# Shaping an antibody interface against VirB7

The target is the type IV secretion system putative lipoprotein VirB7 from Enterobacterales.

Target sequence (residues written without a prefix): MKKILLVASAALLLAGCGEKGEFEKAINEKISKSKVCYSLQNNDFAFNKGFPVKVNHGYRSAGYNASDEILNGLAEQGLLNVSQQPNGFGSVDVLEITDKGQEVEFWNREEGACVGHRVVAEITSWTEPSEGNGAKITQVTYTWKLDGVPGWVDKNAFSGVKGMAESEEAKIVLVKTNNGWTAR

Starting antibody Fv (heavy chain H: and light chain L:, each numbered sequentially): VH: QVQLVQSGAEVKKPGASVKVSCKASGYKSNSFVIHWVRQAPGQGLEWVGWIDLNSGSPFYAQKFRGRVTMTRDTSISTAYMELSRLRSDDTAVYYCARKRLFISPWSIYFDPWGRGTLVTVSS VL: QAVLTQPPSVSGAPGQRVTISCTGSSSNIGDGLFVHWYQQLPGTAPKLLIYENNKRPSGVPDRFSGSKSGTSASLAITGLQAEDEADYYCQSADSSGGQLVFGGGTQLTVL

Structure prediction before any mutation:
């Protein structure tokens, strides 16, 4: 009786830990591969056009824009100086790096201004796996946060960047193959 | 503490001018835009215009063009709104409010707001 | 007149749900432009309540929610409390005039 209870308890704990751990690994393999960076065009910070930089603000779709939040953080922290001119209803912004910004090597010529990468913070729930076409699928609900945030970042100034101040909820569909769970 | 600090109440006669100030306190830079919004007693909110603190470039709502002038002093992080040829229907609380940077003109909202400056125009 | 139309007043009892409508046109809300909401307590400056249709700033309880559909937006307040008695304004941009527009305001009374 003691042996059966110990085996059952160990199996249950390992199964629970293994499944969440496998989901976390699969999700991180997708979400952690790219840094969260500002680059207006691949060249605005990284190539031949040093500061000052002119940005013509036209119509933009609704919704979250990580690049705009990073620019706002740089301006709020005093690493960029921003001047705005009217242009119809839109604007033309002139961006200049400040002396403080020059001292803080926030600018990466290859990637622009990067403030971290996404990692899973918690796996909160998932659907019962179902089968189709020789593979199981599940929808996993999780939270994520930013990791690898550079030391120069003032998290208050960059609080508008998702995952910076608070964890963010997300959902993803995972497919279990003969090689384990993977994100599609 | 970051905040917008406005000048005190004003009493003016018709035909005069008034100049209201809005100091940005606790901010690390002048890289932002100040909007002006007024509210007549018992009435709703009415947009007046904006000024960029760095460039000093203003934009005025059509209703106020020709009577309003917006300026700034970067050394004290202060925006000004001057309204000339005052009429009794210019009696209102005049608020300054900050626009968040790097948003499209399609998503302009205000946070924080100043406490407001009451301007009373009476003969 | 206000470009965005709101009911002049709404009322509800403590604990109830109320909604406040904001009706615009094809040149503002109907053009995919964001709607923002402000709460103005008596004798105070407006305070940002909802931004970009449905987002809450830090410190705003989740019993406040916003939505947008077609040319209209709605602010919903659940679990109504006495301190919710205030004026509420919607705000958007108007692409045809290149300007910012407010609703006329809605006075919420808590009975």
């Amino acid at each position: 009786m003691k042996k059966i209870l110990l085996v059952a308890s160990a199996a249950l704990l390992l199964a629970g830990c293994g499944e969440k751990g496998e989901f976390e690994k699969a999700i991180n393999e997708k979400i952690s591969k790219s840094k969260v960076c500002y680059s207006l065009q691949n060249n605005d910070f990284a190539f031949n056009k040093g500061f000052p930089v002119k940005v013509n603000h036209g119509y933009r779709s609704a919704g979250y824009n990580a690049s705009d939040e990073i620019l706002n953080g740089l301006a709020e922290q005093g690493l960029l100086n921003v001047s705005q001119q009217p242009n119809g209803f839109g604007s033309v912004d002139v961006l200049e790096i400040t002396d403080k910004g020059q001292e803080v090597e926030f600018w990466n010529r290859e990637e622009g201004a990067c403030v971290g990468h996404r990692v899973v913070a918690e796996i909160t729930s998932w659907t019962e796996p179902s089968e189709g076409n020789g593979a199981k699928i599940t929808q996993v609900t999780y939270t994520w946060k930013l990791d690898g945030v550079p030391g120069w970042v003032d998290k208050n100034a960059f609080s508008g960047v998702k995952g910076m101040a608070e964890s963010e909820e997300a959902k993803i569909v995972l497919v279990k193959t003969n090689n384990g769970w993977t994100a599609r | 503490q970051v905040q917008l600090v406005q000048s005190g109440a004003e009493v003016k006669k018709p035909g005069a001018s008034v100049k209201v100030s809005c100091k940005a306190s606790g901010y690390k830079s002048n890289s932002f835009v100040i909007h002006w919004v007024r509210q007549a007693p018992g009435q709703g909110l009415e947009w007046v215009g904006w000024i960029d603190l760095n460039s000093g470039s203003p934009f005025y709502a059509q209703k106020f063009r020709g009577r309003v002038t917006m300026t700034r002093d970067t050394s004290i992080s202060t925006a000004y709104m001057e309204l000339s040829r005052l009429r009794s229907d210019d009696t209102a609380v005049y608020y300054c409010a900050r626009k968040r940077l790097f948003i499209s003109p399609w998503s302009i909202y205000f946070d924080p707001w100043g406490r407001g400056t009451l301007v009373t125009v009476s003969s | 007149q206000a470009v965005l139309t709101q009911p002049p007043s709404v009322s509800g009892a403590p604990g109830q749900r109320v909604t406040i409508s904001c009706t615009g046109s094809s040149s503002n809300i109907g053009d995919g432009l964001f709607v923002h909401w402000y709460q103005q307590l008596p004798g105070t400056a407006p305070k940002l309540l909802i931004y970009e249709n449905n987002k809450r700033p830090s410190g705003v309880p989740d019993r406040f929610s916003g939505s947008k559909s077609g040319t209209s937006a709605s602010l919903a307040i659940t679990g109504l409390q006495a301190e919710d008695e205030a004026d509420y304004y919607c705000q958007s941009a108007d692409s045809s005039g290149g300007q910012l527009v407010f609703g006329g305001g809605t006075q919420l009374t808590v009975l």

All structures and binding changes here are computed predictions, not measurements.

## The heavy-chain loops

H:W50 rests on target P86, H:D52 contacts S83 and hydrogen-bonds to the Q84 backbone, and L:D31 and L:Q99 graze Y59 and F89 respectively. What does H:W50→L/H:D52→S/L:D31→M/L:Q99→I do?

It is predicted to impair binding severely, leaving no reliable docking arrangement. Smaller side chains may fit the S83–P86 strand less well, but no mutation is tested alone.

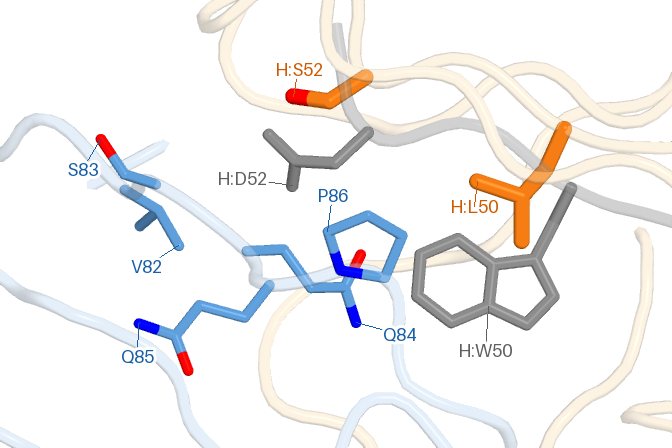
H:D52→S/H:W50→L beside target V82–P86, with old side chains gray, new ones orange and target residues blue. These views use one predicted model apiece and draw its polar contacts as dashes; only those that persist from model to model count as bonds in the text.

H:Y27 only brushes E76. How does H:Y27→G fare?

Predicted binding is impaired, and the antibody's placement becomes uncertain. So faint a contact hardly explains this; glycine may loosen the first heavy-chain loop.

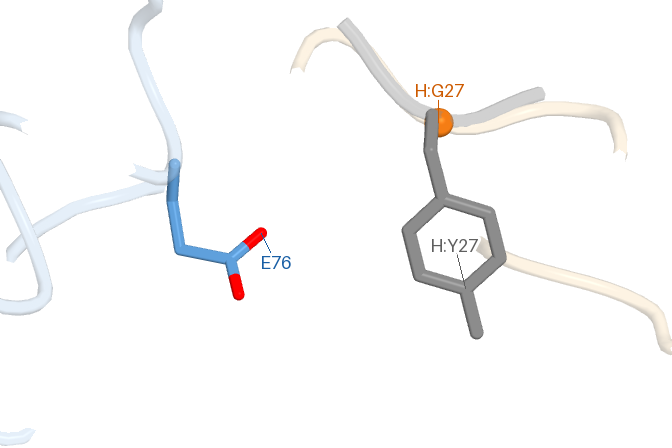
H:Y27→G near target E76.

H:L101 skims N72 and A75, while H:F102 nestles among H57, D68, L71, N72, V82 and L95. H:P105 meets F89 and G90, and H:W106 meets Y59 and F89. What follows from H:L101→G/H:F102→P/H:P105→R/H:W106→G?

This candidate is predicted to impair binding greatly. No dependable complex emerges, plausibly because the third heavy-chain loop loses aromatic packing while its backbone flexibility changes.

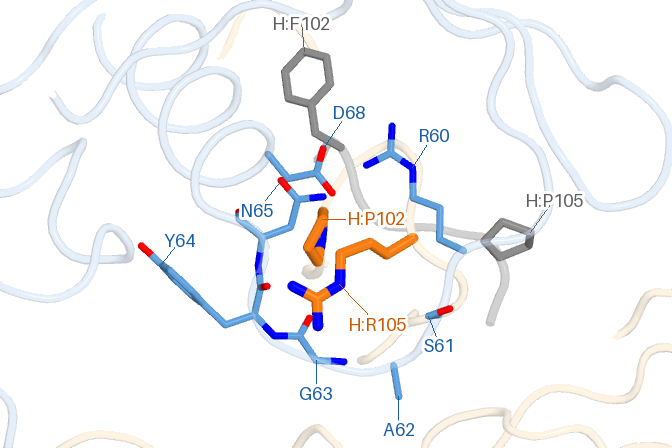
H:F102→P/H:P105→R overlaid on the earlier pose, near target R60–N65 and D68.

H:S57 hydrogen-bonds to Q85. What if it changes with three of those loop residues, in H:S57→A/H:L101→G/H:F102→P/H:W106→S?

Modelled binding is sharply impaired, with no trustworthy placement. Losing the same aromatic rings is a possible shared cause.

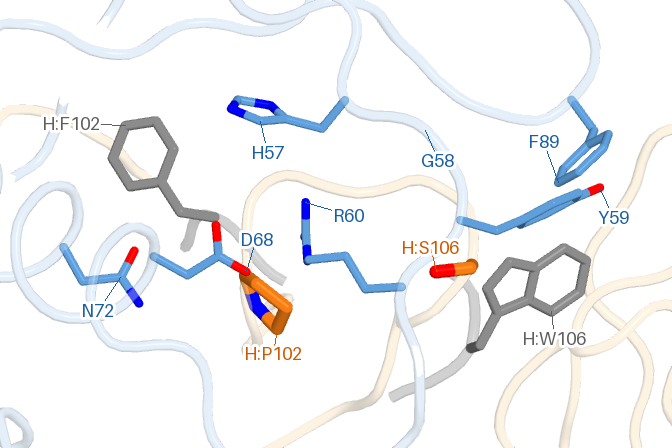
H:F102→P/H:W106→S near target H57, Y59, D68, N72 and F89.

H:S29 hydrogen-bonds to the backbone of A75, in a target helix. What does the extra methyl group of H:S29→T bring?

It is predicted to improve binding. Threonine lies against A75, while H:L101 and H:S104 gain hydrogen bonds to Q84 and the R60 backbone respectively. The added packing may help seat the loops. This becomes the best design so far, and the mutation is carried forward.

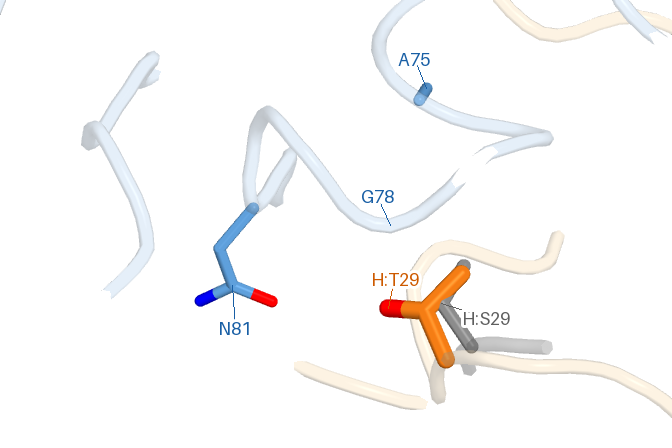
H:S29→T beside target A75, G78 and N81.

## The target helix and neighboring loops

H:R100 forms a salt bridge with E69, H:F102 fills the pocket around L71, V82 and L95, L:F34 touches A62, and L:S95 has no lasting contact. How does H:R100→K/H:F102→V/L:F34→R/L:S95→V compare?

The prediction is heavily impaired binding and an unresolved interface. Lysine preserves the charge, but valine may underfill the pocket, and the light-chain mutations could also contribute.

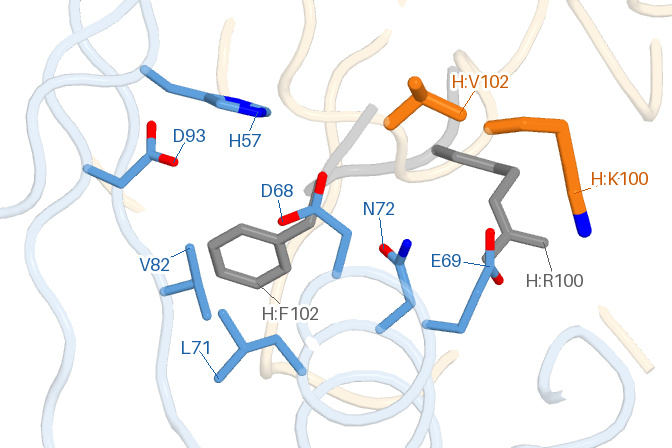
H:F102→V/H:R100→K overlaid on the earlier pose, near target E69, L71, N72 and V82.

L:E52 makes no persistent target contact. Does L:E52→V matter?

It is predicted to impair binding drastically, and the complex no longer takes a clear shape. Target contacts offer no explanation; the glutamate might support neighboring antibody loops.

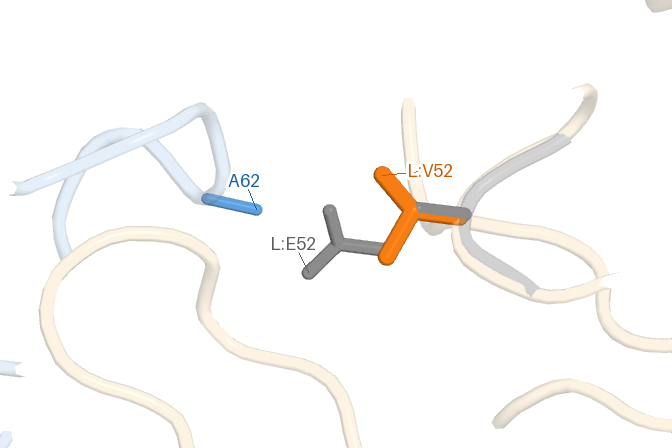
L:E52→V overlaid on the earlier pose, near target A62.

H:P105 lies against F89 and G90. What happens with H:P105→R alone?

Expected binding is greatly impaired. Arginine reaches H57 and pairs with D68, but also approaches positively charged R60, while H:R100 loses its E69 salt bridge. Repulsion and loop rearrangement probably outweigh the new attraction.

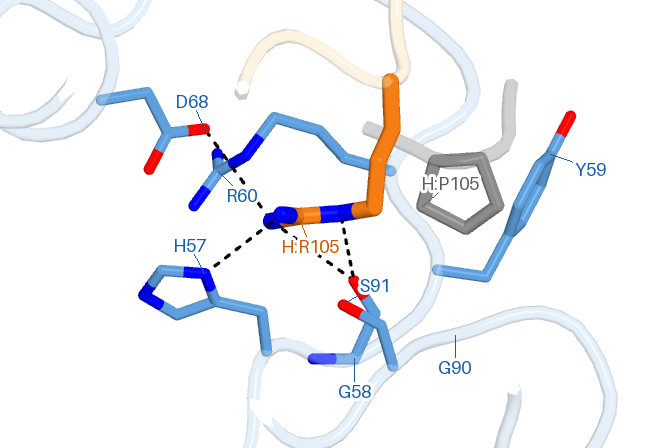
H:P105→R among target H57, R60, D68 and G90.

H:S104 hydrogen-bonds to the R60 backbone and touches A62. What is the effect of H:S104→P?

Predicted binding is essentially unchanged. Proline gives up that bond and meets A66, H:F102 gains Y64, and H:L101 loses its bond to Q84. Gains and losses apparently balance, and the best design so far keeps serine.

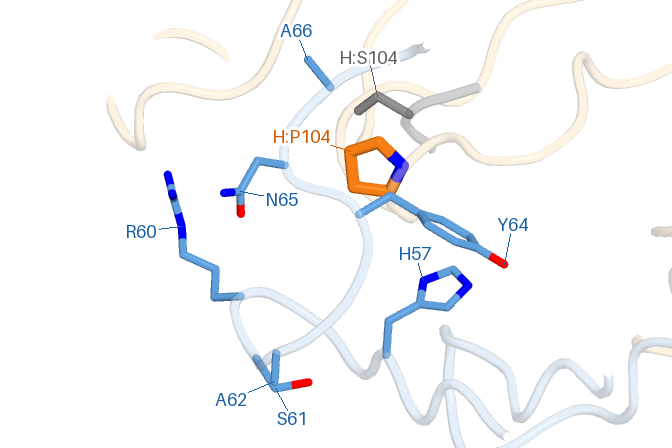
H:S104→P near target R60, A62, Y64 and A66.

H:K28 touches Q77 and pairs with D154, though it lies near like-charged K100. H:F102 occupies the pocket, and H:P105 and H:W106 lean on F89. What comes of H:K28→T/H:F102→P/H:P105→T/H:W106→G?

Together they are predicted to impair binding severely. The antibody shifts, H:T28 disengages, and the other new residues make only glancing contacts. A new salt bridge from L:D31 to R60 seems insufficient to replace the lost anchors.

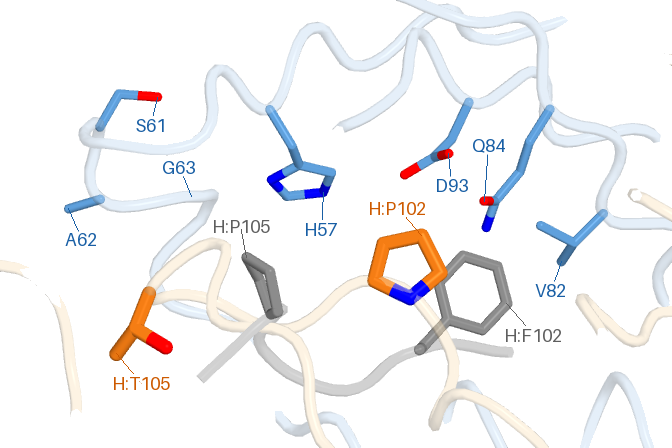
H:F102→P/H:P105→T near target H57, S61, V82 and Q84.

## The target strand and the R60 loop

H:S31 hydrogen-bonds to N81 and the V82 backbone. H:D52 and H:S104 bond to the backbones of Q84 and R60 respectively, while H:I103 has no stable partner. How does H:S31→L/H:D52→H/H:I103→L/H:S104→I fare?

Computed binding is strongly impaired, with no convincing bound arrangement. Replacing small hydrogen-bonding residues with bulkier ones may both remove bonds and crowd the target backbone.

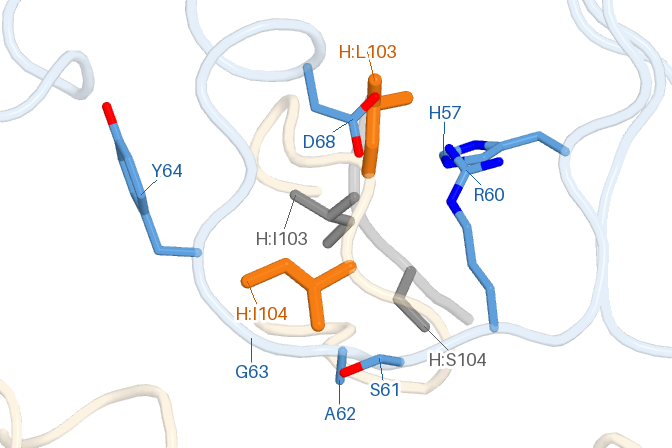
H:I103→L/H:S104→I overlaid on the earlier pose, near target H57, R60–Y64 and D68.

What if only the serine contacting R60 and A62 changes, through H:S104→H?

This is predicted to impair binding. Histidine keeps the R60 backbone bond, but H:W50, H:S57 and H:F59 lose their packing along Q85 and P86. Accommodating the ring may pull the antibody away from that strand.

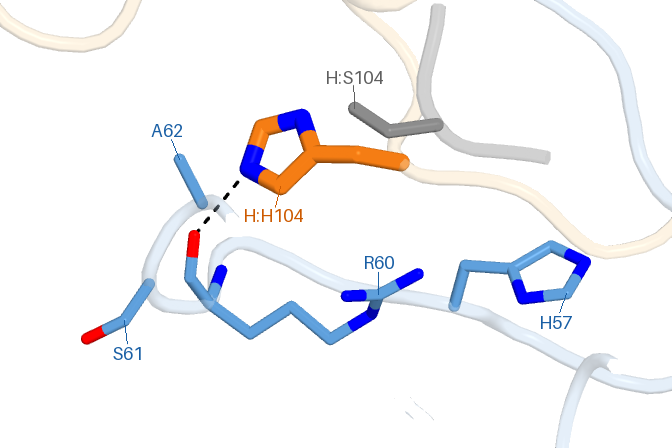
H:S104→H beside target H57, R60, S61 and A62.

And what does H:S31→V do, where serine bonds to N81 and the V82 backbone?

A large impairment of binding is predicted, and the docking becomes uncertain. Valine has no hydroxyl and adds a branch, suggesting that this site needs a small polar side chain.

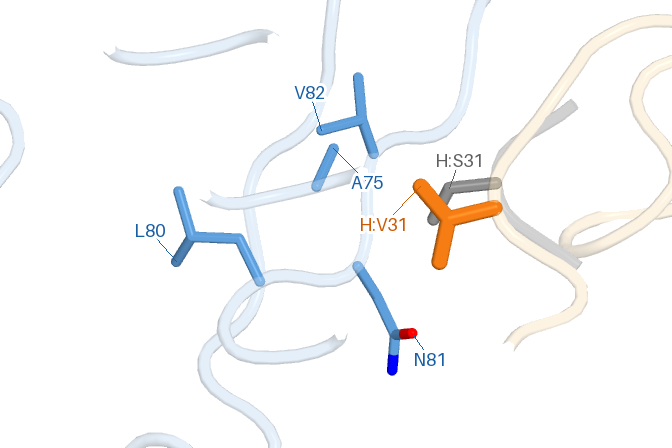
H:S31→V beside target A75, L80, N81 and V82.

## The pocket between helix and strands

H:L101 contacts V82 and Q84, H:I103 has no regular partner, H:S104 meets R60 and A62, and H:W106 covers Y59 and F89. What results from H:L101→K/H:I103→F/H:S104→P/H:W106→G?

This candidate is predicted to improve binding greatly and becomes the best design so far, with all four mutations carried forward. H:F103 takes over the pocket, contacting H57, D68, L71, N72, V82, D93 and L95, and its backbone bonds to N72. H:F102 now lies on A75, V82 and Q84. H:K101 pairs with E69 as H:R100 switches to E76, while H:P104 and H:G106 only skim the surface.

The rearranged loop probably benefits from two rings covering nonpolar surface and positive charges matching the acidic helix. No single mutation can take the credit, though the tryptophan is evidently dispensable in this arrangement.

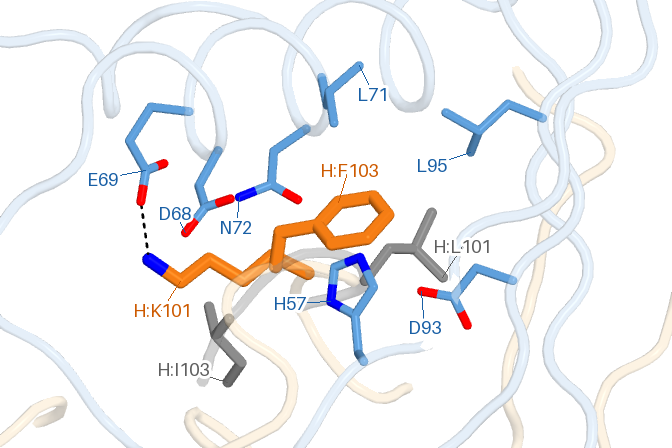
H:I103→F/H:L101→K among target H57, D68, E69, L71, N72 and L95.

With H:F102 now on A75, V82 and Q84, and its backbone bonded to N72, what does H:F102→P do?

It impairs predicted binding. Proline retains only V82, and H:K28 and H:S31 lose their links to D154 and N81. Proline has neither an aromatic ring nor a backbone NH, which likely accounts for the local losses.

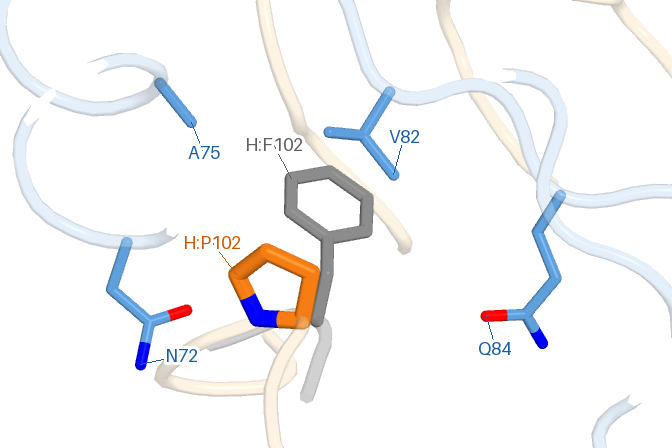
H:F102→P beside target N72, A75, V82 and Q84.

H:S31 bonds to N81 and V82, H:G106 grazes Y59 and S61, L:L33 has no consistent contact, and L:F34 rests on S61. How does H:S31→N/H:G106→E/L:L33→H/L:F34→I compare?

The combination is predicted to impair binding. Asparagine bonds to the backbones of A75, L80 and V82, but H:T29 loses its contacts with A75 and E76, and H:K28 loses D154. H:E106 merely brushes Y59, and neither new light-chain residue engages. The new bonds may come at the neighbors' expense.

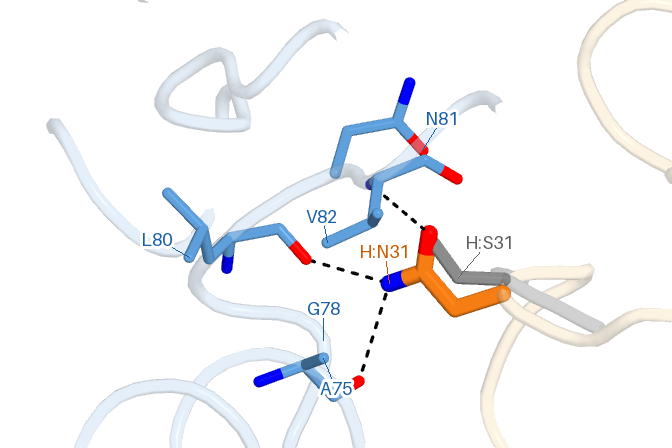
H:S31→N beside target A75, L80, N81 and V82.

H:D52 bonds to the Q84 backbone, H:S57 lies on Q85 and P86, H:R98 pairs with E76, and H:F102 spans A75, V82 and Q84. What follows from H:D52→A/H:S57→D/H:R98→A/H:F102→N?

Modelled binding is severely impaired. H:A52 touches Q84 without bonding, H:D57 keeps only P86, and H:A98 loses the salt bridge. H:N102 retains just V82 and the N72 bond. Weakening the hold on both strand and helix is the likely cause.

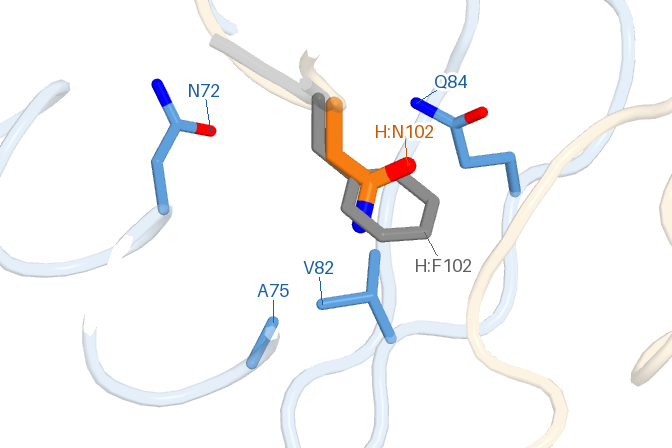
H:F102→N beside target N72, A75, V82 and Q84.

## The whole interface

The best design overall carries H:S29→T/H:L101→K/H:I103→F/H:S104→P/H:W106→G and is predicted to bind far better than the starting antibody.

Its sequence: VH: QVQLVQSGAEVKKPGASVKVSCKASGYKTNSFVIHWVRQAPGQGLEWVGWIDLNSGSPFYAQKFRGRVTMTRDTSISTAYMELSRLRSDDTAVYYCARKRKFFPPGSIYFDPWGRGTLVTVSS VL: QAVLTQPPSVSGAPGQRVTISCTGSSSNIGDGLFVHWYQQLPGTAPKLLIYENNKRPSGVPDRFSGSKSGTSASLAITGLQAEDEADYYCQSADSSGGQLVFGGGTQLTVL

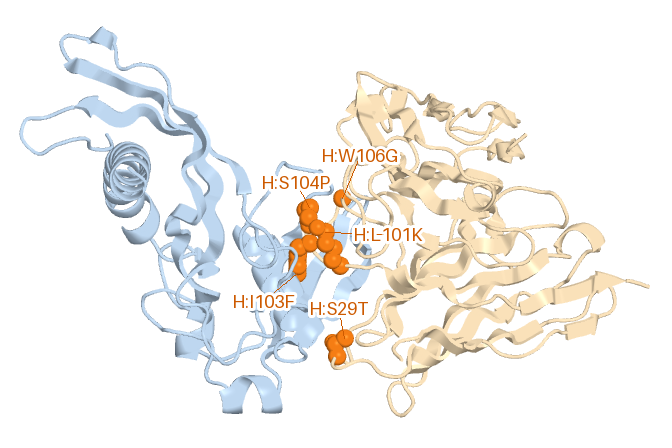
The final complex, with the target pale blue, the antibody pale orange and side chains that differ from the start as orange spheres.

The predictions favor adjacent aromatic side chains, with H:F103 in the pocket around L71, V82 and L95 and H:F102 spanning A75, V82 and Q84. They favor positive charges at H:R98, H:R100 and H:K101 facing E69 and E76, and at H:K28 facing D154. Along the N81–P86 strand, the preferred design uses compact hydrogen-bonding residues at H:S31, H:D52, H:N54 and H:S55, with the rings of H:W50 and H:F59 against P86. Threonine at H:29 suits A75.

The predictions argue against a nonpolar side chain at H:31, proline at H:102 and, in the earlier loop arrangement, histidine at H:104 or arginine at H:105. They also favor keeping H:Y27 and L:E52, whose replacement is costly even though they have little contact with the target.